Biochemist: The starting design is an antibody Fv against a hemerythrin domain-containing protein from Kineosporiaceae.

The target sequence is: MTNPRGDGLRSVAEQSEEERGGPGSILSRQSRDHADLDALMRAHDAETDPDARGRVLAELAERALRHAFAEETVLFPAYRTHLPEHGEELTRHIEGDHQQVNELLEQLQDADPRSAGYDELVHRAFEVIRHDAHDEEDDLLPRLQRAASAEELRAIGAAW

The Fv sequences are: VH: QVQLVQSGAEVKKPGSSVKVSCRASGGDSIYSGYSWVRQAPGQGLEWMGGIRLFSETTHYAQKFQGRVTITADASTSTAYMELSSLRSEDTAVYYCARSDRSSDPDSPGLYRAFAYWGQGTLVTVSS VL: AIRMTQSPSSVSASVGDRVTITCRASQSIYLYFAWYQQKPGKAPKLLIYSASRLLSGVPSRFSGSGSGTDFTLTISSLQPEDFATYYCQQSYSRVWTFGPGTKVDIK

Predicted starting complex, target first:
């Protein structure tokens, strides 16, 4: 049986904005950023013109980099504060994923969008980005929600 | 490395419940996820549901919603599946399966695939 | 729930043949896709995850391809030990789904 709001046991993707703690909550801010990143990845996949694909990729890369930086500066302290038994392990794993995304995006910036290896590299990058977003929404953020009050989640969101 | 060992075969009457256990001999991490997959005689694999250890969130296939309960005890590295209101159609081999977050940064998809499987538990439902 | 279909439902082939199995999802699942092998009386065994990545220890004659809705498992040169049923699986949604299976019989 699915628990209602307040227990924090459901995926953020299945919660209403109010269940997430309102529009300024870190859960709502993260959900919005993840939706924006996914929309850019879908726009890239739908585009057939190589030059336009490159421009969409450039925008995606900028947004993903800013997202990762905000996670490291805002969410990592929150994980350490509210989940002290797990914070170092969580942040180490997330840093590893961010490094992989950065490396893949660097390779893509140097790649010819017409080259044989471009699509494979894009698929790998998008896989990691989507995996991180799903893991956060399905597991990490619900766990944070259980450990923090709605007011605390809004304070974290304000720093986002 | 990781071995999943399930509890033994069971014979049950219609209307009763069964609880199958699955213990990981090598431990687990907060990133481990357990699922239960069943296979009726001569049939394919059917995902029943799963649990994420870190958040304790569960998800169930709609077919089993309301009849299945999946739990885990991280201190013993054991997952459980309880299926209630048993019918003859529930006769099957029940597998536990585990996905782990990979420490290899090139393999994030292992988290969403079952690299480890138990030996299966036959549950027979007959009057 | 996301439906998974497989084709063919069964195939008979000779040792050395190239065997191709396809799987289709009812909606895009990107790369959240895996292939499993199951021999009679045994638990399934993971072969390929993320559509195309071979699990360590899986022979290189197995390969996977595809993204989105259409996925393919290829056995480049069928061996006697490859007699099994092969299942695809999506893990994009929170409710996971297996395909119905493809039985490979070796002559």
């Amino acid at each position: 049986m699915t628990n209602p709001r307040g227990d924090g046991l459901r995926s953020v993707a299945e919660q209403s904005e109010e269940e997430r703690g309102g529009p300024g909550s870190i859960l709502s801010r993260q959900s919005r950023d993840h939706a924006d990143l996914d929309a850019l990845m879908r726009a890239h996949d739908a585009e057939t013109d190589p030059d336009a694909r490159g421009r969409v990729l450039a925008e995606l890369a900028e947004r993903a980099l800013r997202h990762a930086f905000a996670e490291e500066t805002v969410l990592f302290p929150a994980y350490r504060t509210h989940l002290p038994e797990h914070g170092e392990e969580l942040t180490r794993h997330i840093e590893g994923d961010h490094q992989q995304v950065n490396e893949l995006l660097e390779q893509l910036q140097d790649a010819d969008p017409r080259s044989a290896g471009y699509d494979e590299l894009v698929h790998r990058a998008f896989e990691v980005i989507r995996h991180d977003a799903h893991d956060e929404e399905d597991d990490l953020l619900p766990r944070l929600q259980r450990a923090a009050s709605a007011e605390e989640l809004r304070a974290i969101g304000a720093a986002w | 490395q990781v071995q999943l060992v399930q509890s033994g075969a069971e014979v049950k009457k219609p209307g009763s419940s069964v609880k199958v256990s699955c213990r990981a001999s090598g431990g687990d991490s907060i990133y481990s996820g357990y699922s239960w997959v069943r296979q009726a005689p001569g049939q394919g694999l059917e995902w029943m549901g799963g649990i994420r250890l870190f958040s304790e969130t569960t998800h169930y296939a709609q077919k089993f919603q309301g009849r299945v309960t999946i739990t885990a005890d991280a201190s013993t590295s054991t997952a459980y599946m309880e299926l209630s209101s048993l019918r003859s159609e529930d006769t099957a081999v029940y597998y536990c399966a585990r996905s782990d977050r990979s420490s290899d940064p090139d393999s994030p998809g292992l988290y969403r695939a079952f690299a480890y499987w138990g030996q299966g538990t036959l549950v027979t439902v007959s009057s | 729930a996301i439906r998974m279909t497989q084709s063919p439902s069964s195939v008979s082939a000779s040792v050395g043949d190239r065997v191709t199995i396809t799987c289709r999802a009812s909606q895009s699942i990107y790369l959240y896709f895996a292939w499993y092998q199951q021999k009679p009386g045994k638990a399934p065994k993971l072969l390929i995850y993320s559509a195309s990545r071979l699990l360590s220890g899986v022979p290189s004659r197995f390969s996977g391809s595809g993204s989105g809705t259409d996925f393919t498992l290829t056995i480049s040169s069928l061996q006697p030990e490859d007699f099994a049923t092969y299942y695809c699986q999506q893990s994009y949604s929170r409710v996971w789904t297996f395909g119905p299976g493809t039985k490979v019989d070796i002559k």

How does the antibody sit?

Structural biologist: All structures and outcomes here are computed, with no measurements behind them. Numbering is sequential along each chain; antibody residues are marked heavy or light, and the rest are the target's.

The Fv covers a mostly helical surface. In CDR-H2, heavy F54 nestles among H86, L90, D139, L140 and R143. Heavy R52, heavy R101, heavy R112 and light R94 form salt bridges across the acidic residues D97, D135, E137 and D138, while CDR-L1 lies along H123 to H131.

Biochemist: The first step combines heavy Y31K, heavy S55I, heavy D106G and light Y32R. What happens?

Structural biologist: Heavy Y31 rests on L90 and H93. The others make hydrogen bonds: heavy S55 with D139 and R146, heavy D106 with Q100, and light Y32 with the H131 backbone. The variant ranks far worse than the start. It has no reliable placement, and no single change can be blamed.

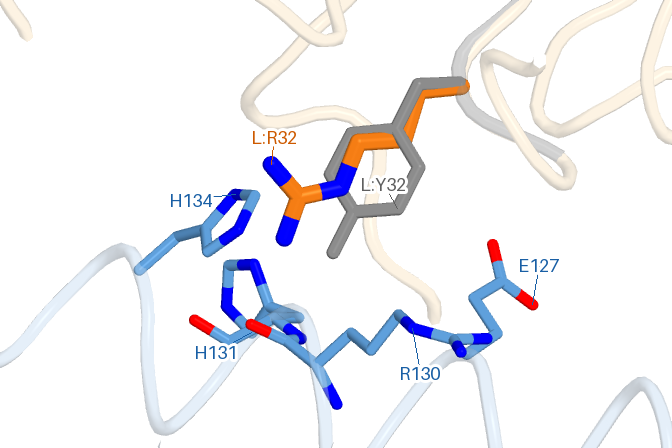
Light Y32R is laid onto the earlier pose, with the old side chain gray, the new one orange, and target E127, R130, H131 and H134 blue. The close-ups each come from a single predicted structure, whose polar contacts are dashed; a bond that most other predictions lack is treated as absent in the text.

Biochemist: What about heavy F54L, at the ring sitting between L90 and L140?

Structural biologist: That is expected to be a much weaker binder, and its pose is uncertain. Leucine remains hydrophobic, so the site probably needs the broad, flat ring to reach from H86 across to R143.

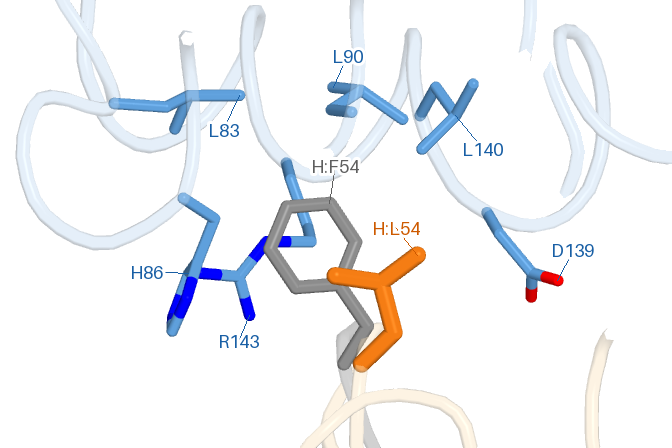
Heavy F54L is shown among target H86, L90, D139, L140 and R143.

Biochemist: And heavy Y31H, heavy E56V, heavy T57R and light R94P together?

Structural biologist: Heavy Y31 touches L90 and H93, heavy E56 pairs with R146, and heavy T57 leans on L9. Light R94 hydrogen-bonds to S11 and forms salt bridges with E137 and D138. The set is predicted to be strongly deleterious, leaving no trustworthy pose. Removing charge pairs could contribute, as could a proline constraining CDR-L3.

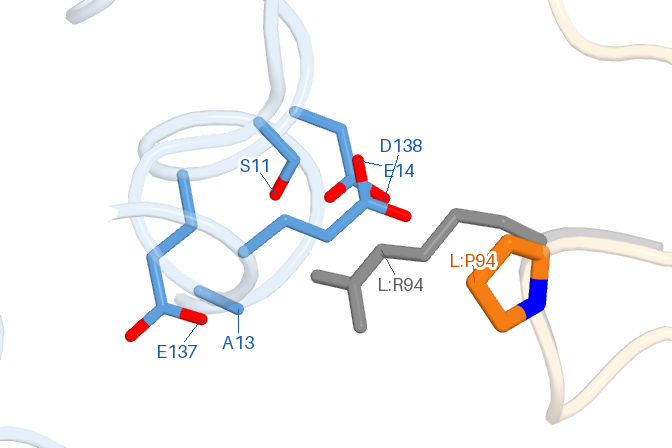
Light R94P is laid onto the earlier pose near target S11, E137 and D138.

Biochemist: How do heavy Y31Q, heavy G109R, light L31H and light R94F fare?

Structural biologist: Heavy Y31 and light R94 have the contacts just described, heavy G109 grazes E127, and light L31 lies against H123 and E127. This step ranks far worse, with no clear binding geometry. Phenylalanine cannot replace the salt bridges of light R94, though any of the other changes may also matter.

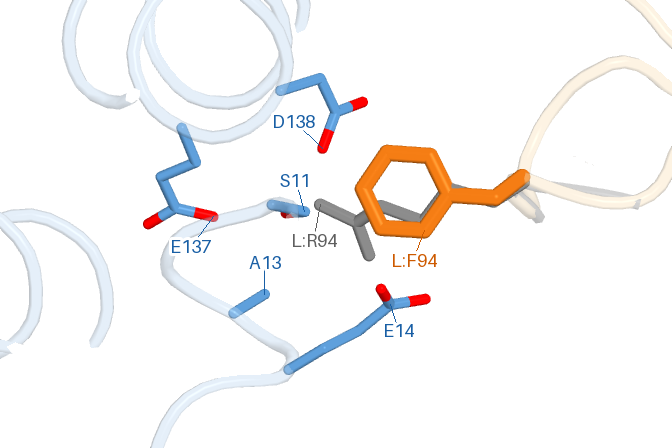
Light R94F is laid onto the earlier pose beside target E14, E137 and D138.

Biochemist: Heavy T57 touches L9. What does heavy T57K do alone?

Structural biologist: The modelled interface deteriorates sharply, so the start remains the running best. There are no dependable new contacts to read, but a long, charged side chain plausibly fits poorly against that leucine.

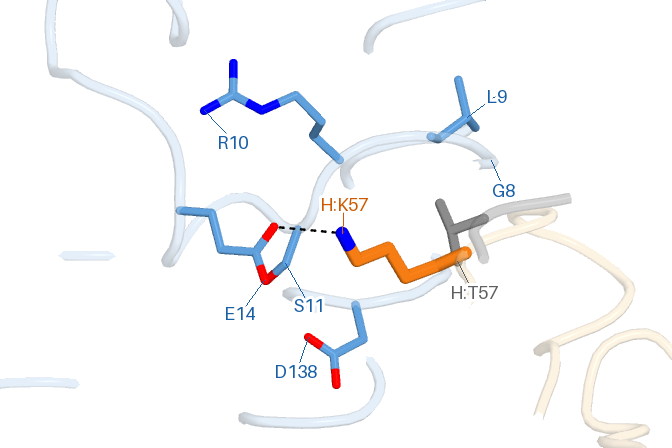
Heavy T57K appears beside target G8, L9, R10 and S11.

Biochemist: What follows from heavy D28S, heavy R52Y, heavy S103D and heavy P108A?

Structural biologist: Heavy D28 and heavy S103 have no lasting target contact. Heavy R52 pairs with D135 and touches D139, and heavy P108 rests on H131. The combination ranks better and becomes the running best.

Heavy Y52 now lies against D138 and D139, heavy D103 hydrogen-bonds to H93, and heavy A108 stays on H131, adding a backbone hydrogen bond. Elsewhere, heavy Y111 gains D135 and D139, light R94 reaches E14, and heavy Y31 leaves L90. The tyrosine's packing may offset the lost salt bridge, and removing proline may let CDR-H3 settle, but the credit cannot be divided.

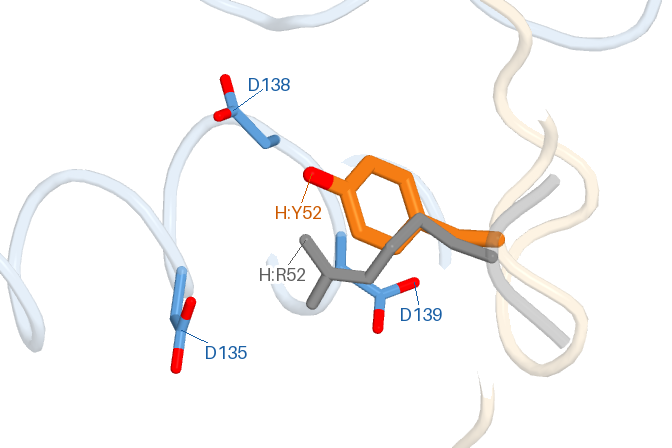
Heavy R52Y is shown with target D135, D138 and D139.

Biochemist: On that background, what does heavy S55T do?

Structural biologist: Heavy S55 hydrogen-bonds to D139 through both backbone and side chain, and touches P142 and R143. The variant is expected to be a far weaker binder and cannot be placed reliably. Threonine keeps a hydroxyl, which suggests that its extra methyl has no room.

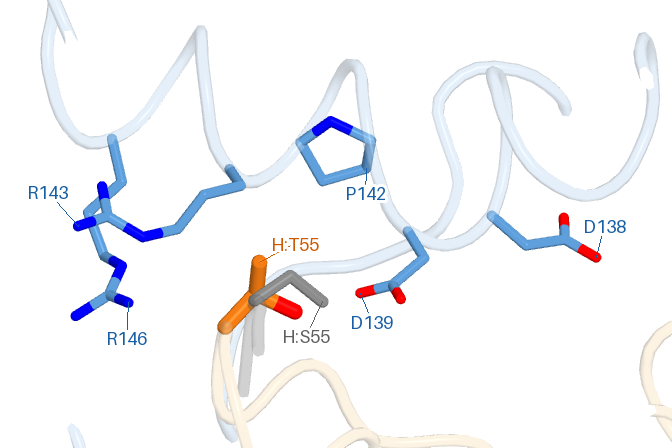
Heavy S55T is laid onto the earlier pose near target D139, P142 and R143.

Biochemist: And heavy S55D, replacing that same partner of D139?

Structural biologist: It ranks far worse, again without a settled pose. A carboxylate beside D139 would probably be repelled, and like threonine it is larger than serine.

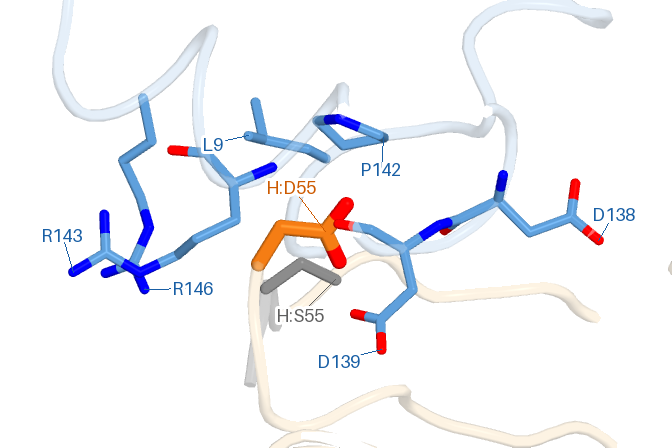
Heavy S55D is laid onto the earlier pose near target D138, D139 and R146.

Biochemist: Light R94 now touches E14 and pairs with E137 and D138. What about light R94Y?

Structural biologist: That change is predicted to be highly deleterious. The pose shifts and the tyrosine retains only E14. Light R53 is no longer close to the like-charged R124, but any relief seems too small to make up for the lost salt bridges.

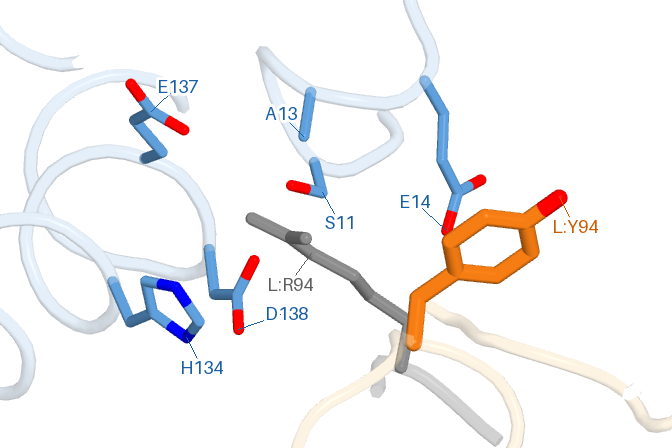
Light R94Y is shown with target E14, H134, E137 and D138.

Biochemist: Next come heavy R101K, heavy R112V, light Y92I and light R94S. How do they do?

Structural biologist: Heavy R101 engages H93 and D135, heavy R112 pairs with D138, light Y92 sits on H134, and light R94 holds E137 and D138. The modelled interface deteriorates severely, and no convincing pose emerges. Stripping positive charge from opposite an acidic patch is a likely cause, though the changes are not separated.

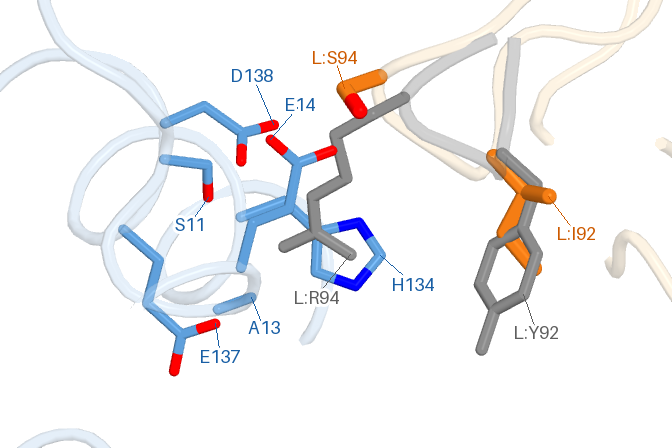
Light R94S and light Y92I are laid onto the earlier pose by target H134, E137 and D138.

Biochemist: Heavy T58 makes a backbone-to-backbone hydrogen bond with L9. What happens with heavy T58G?

Structural biologist: It ranks far below the running best, with its placement unresolved. Glycine could still make that bond, so the contact alone does not explain this. Added flexibility may loosen the strand that presents it.

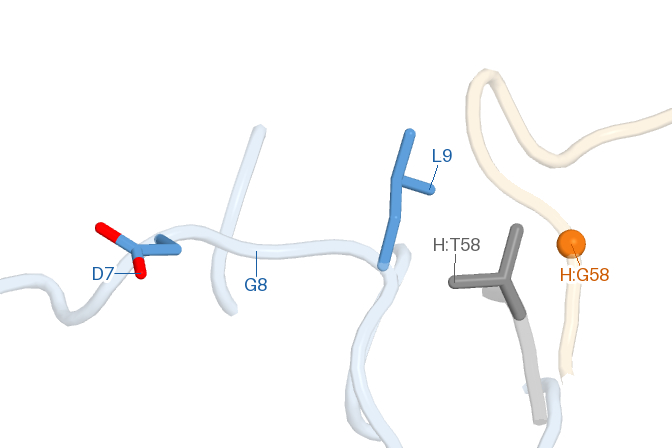
Heavy T58G appears next to target D7, G8 and L9.

Biochemist: And heavy T57V, where the threonine now touches L9 and R10?

Structural biologist: This one is expected to be a stronger binder and is carried forward. Valine keeps both neighbours and adds P142, although heavy T58 loses its backbone bond to L9. Swapping hydroxyl for methyl preserves the shape, so, taken with the lysine result, the site appears to prefer something compact and nonpolar.

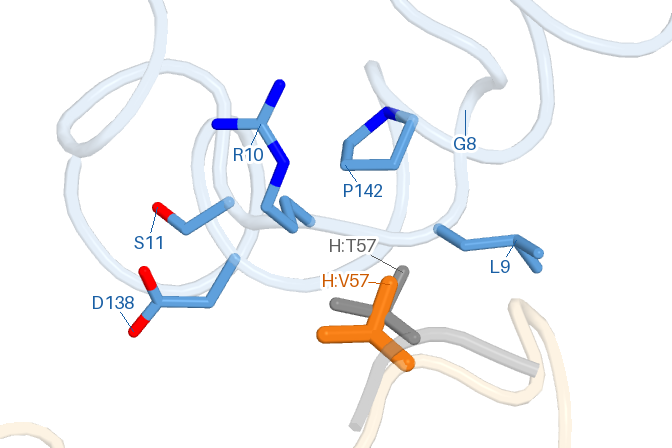
Heavy T57V is shown with target L9, R10 and P142.

Biochemist: What about heavy Y52K, heavy S55H, heavy A108T and light Y92T?

Structural biologist: Beforehand, heavy Y52 lies on D138 and D139, heavy S55 bonds to D139 and R146, heavy A108 touches H131, and light Y92 touches H134. The step is predicted to be roughly neutral and is not kept.

The antibody, however, adopts a different pose. Heavy K52 skims E95 and Q99, heavy H55 meets R92, heavy T108 contacts T73 and P77, and light T92 contacts L65 and N102. The similar rank therefore says little about whether the original site tolerates these changes.

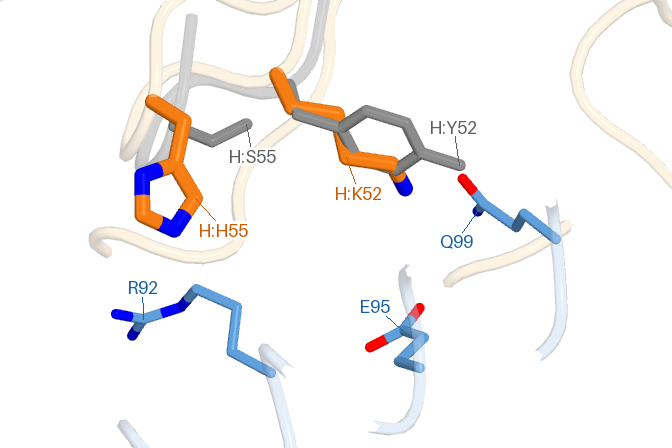
Heavy S55H and heavy Y52K are shown near target R92, E95 and Q99, with the old binder laid onto the new pose.

Biochemist: Heavy G109 only brushes H131 at this point. What does heavy G109L do?

Structural biologist: It ranks about the same, so the running best stands. Leucine packs against E127 and H131, heavy Y52 gains a hydrogen bond to D138, and heavy R101 pairs with D135. Meanwhile heavy Y111 trades D135 for H131, and heavy R112 loses its salt bridges to D135 and D138. Gains and losses seem to cancel.

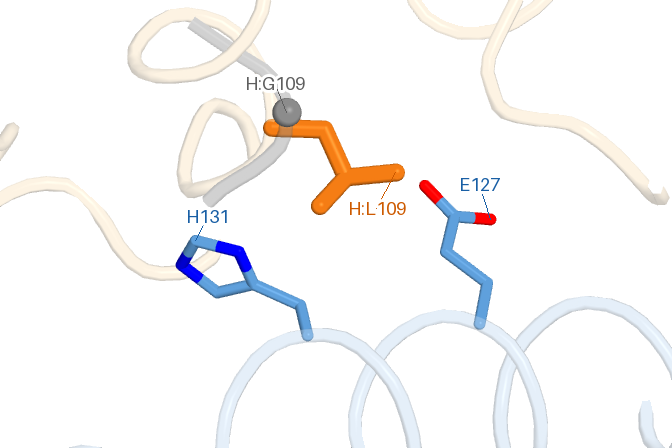
Heavy G109L is shown with target E127 and H131.

Biochemist: And heavy G109L together with heavy Y111T?

Structural biologist: In the running best, heavy G109 scarcely reaches H131, while heavy Y111 rests on D135 and hydrogen-bonds to D139. The modelled interface improves, and both changes are kept.

Heavy L109 again covers E127 and H131, and heavy T111 hydrogen-bonds to H131. Heavy S28 gains a bond to E89, and heavy Y31 reaches D135 and D139, although heavy D103 loses H93 and heavy R112 loses its salt bridges. Since leucine alone is neutral, threonine makes the difference in its presence, perhaps by vacating space for heavy Y31.

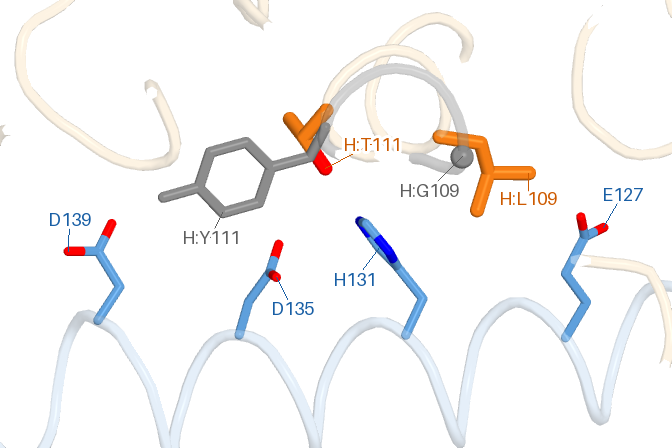
Heavy Y111T and heavy G109L are shown with target E127, H131, D135 and D139.

Biochemist: Which design is best overall?

Structural biologist: That one, which ranks far better than the start and has a confidently predicted interface. Its heavy chain carries D28S, R52Y, T57V, S103D, P108A, G109L and Y111T, and its light chain is unchanged.

Its sequences are: VH: QVQLVQSGAEVKKPGSSVKVSCRASGGSSIYSGYSWVRQAPGQGLEWMGGIYLFSEVTHYAQKFQGRVTITADASTSTAYMELSSLRSEDTAVYYCARSDRSDDPDSALLTRAFAYWGQGTLVTVSS VL: AIRMTQSPSSVSASVGDRVTITCRASQSIYLYFAWYQQKPGKAPKLLIYSASRLLSGVPSRFSGSGSGTDFTLTISSLQPEDFATYYCQQSYSRVWTFGPGTKVDIK

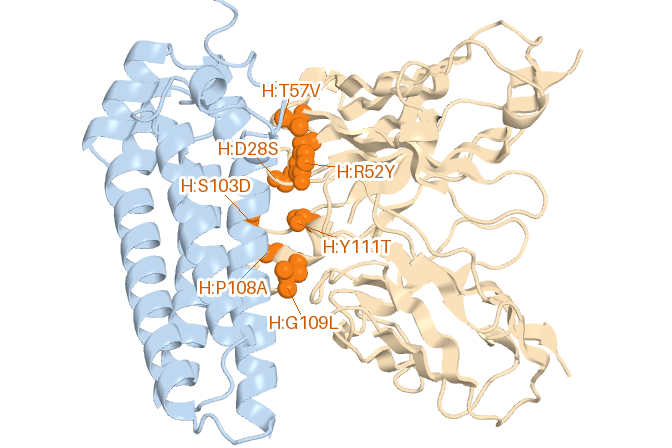
The whole final complex has the target in pale blue and the binder in pale orange, with side chains that differ from the start as orange spheres.

Biochemist: So what does this target want from a binder?

Structural biologist: The predictions favor a closely fitted CDR-H2: an aromatic ring at heavy 54 against L90 and L140, a small serine at heavy 55 bonding to D139, and a compact hydrophobe at heavy 57 between L9 and P142. They also favor arginine at light 94, facing E137 and D138. Around H131 they prefer leucine at heavy 109 combined with threonine at heavy 111. Tyrosine at heavy 52 and alanine at heavy 108 are supported only as part of a group.

They argue against leucine at heavy 54, added bulk or negative charge at heavy 55, lysine at heavy 57, glycine at heavy 58, and giving up the positive charge at light 94.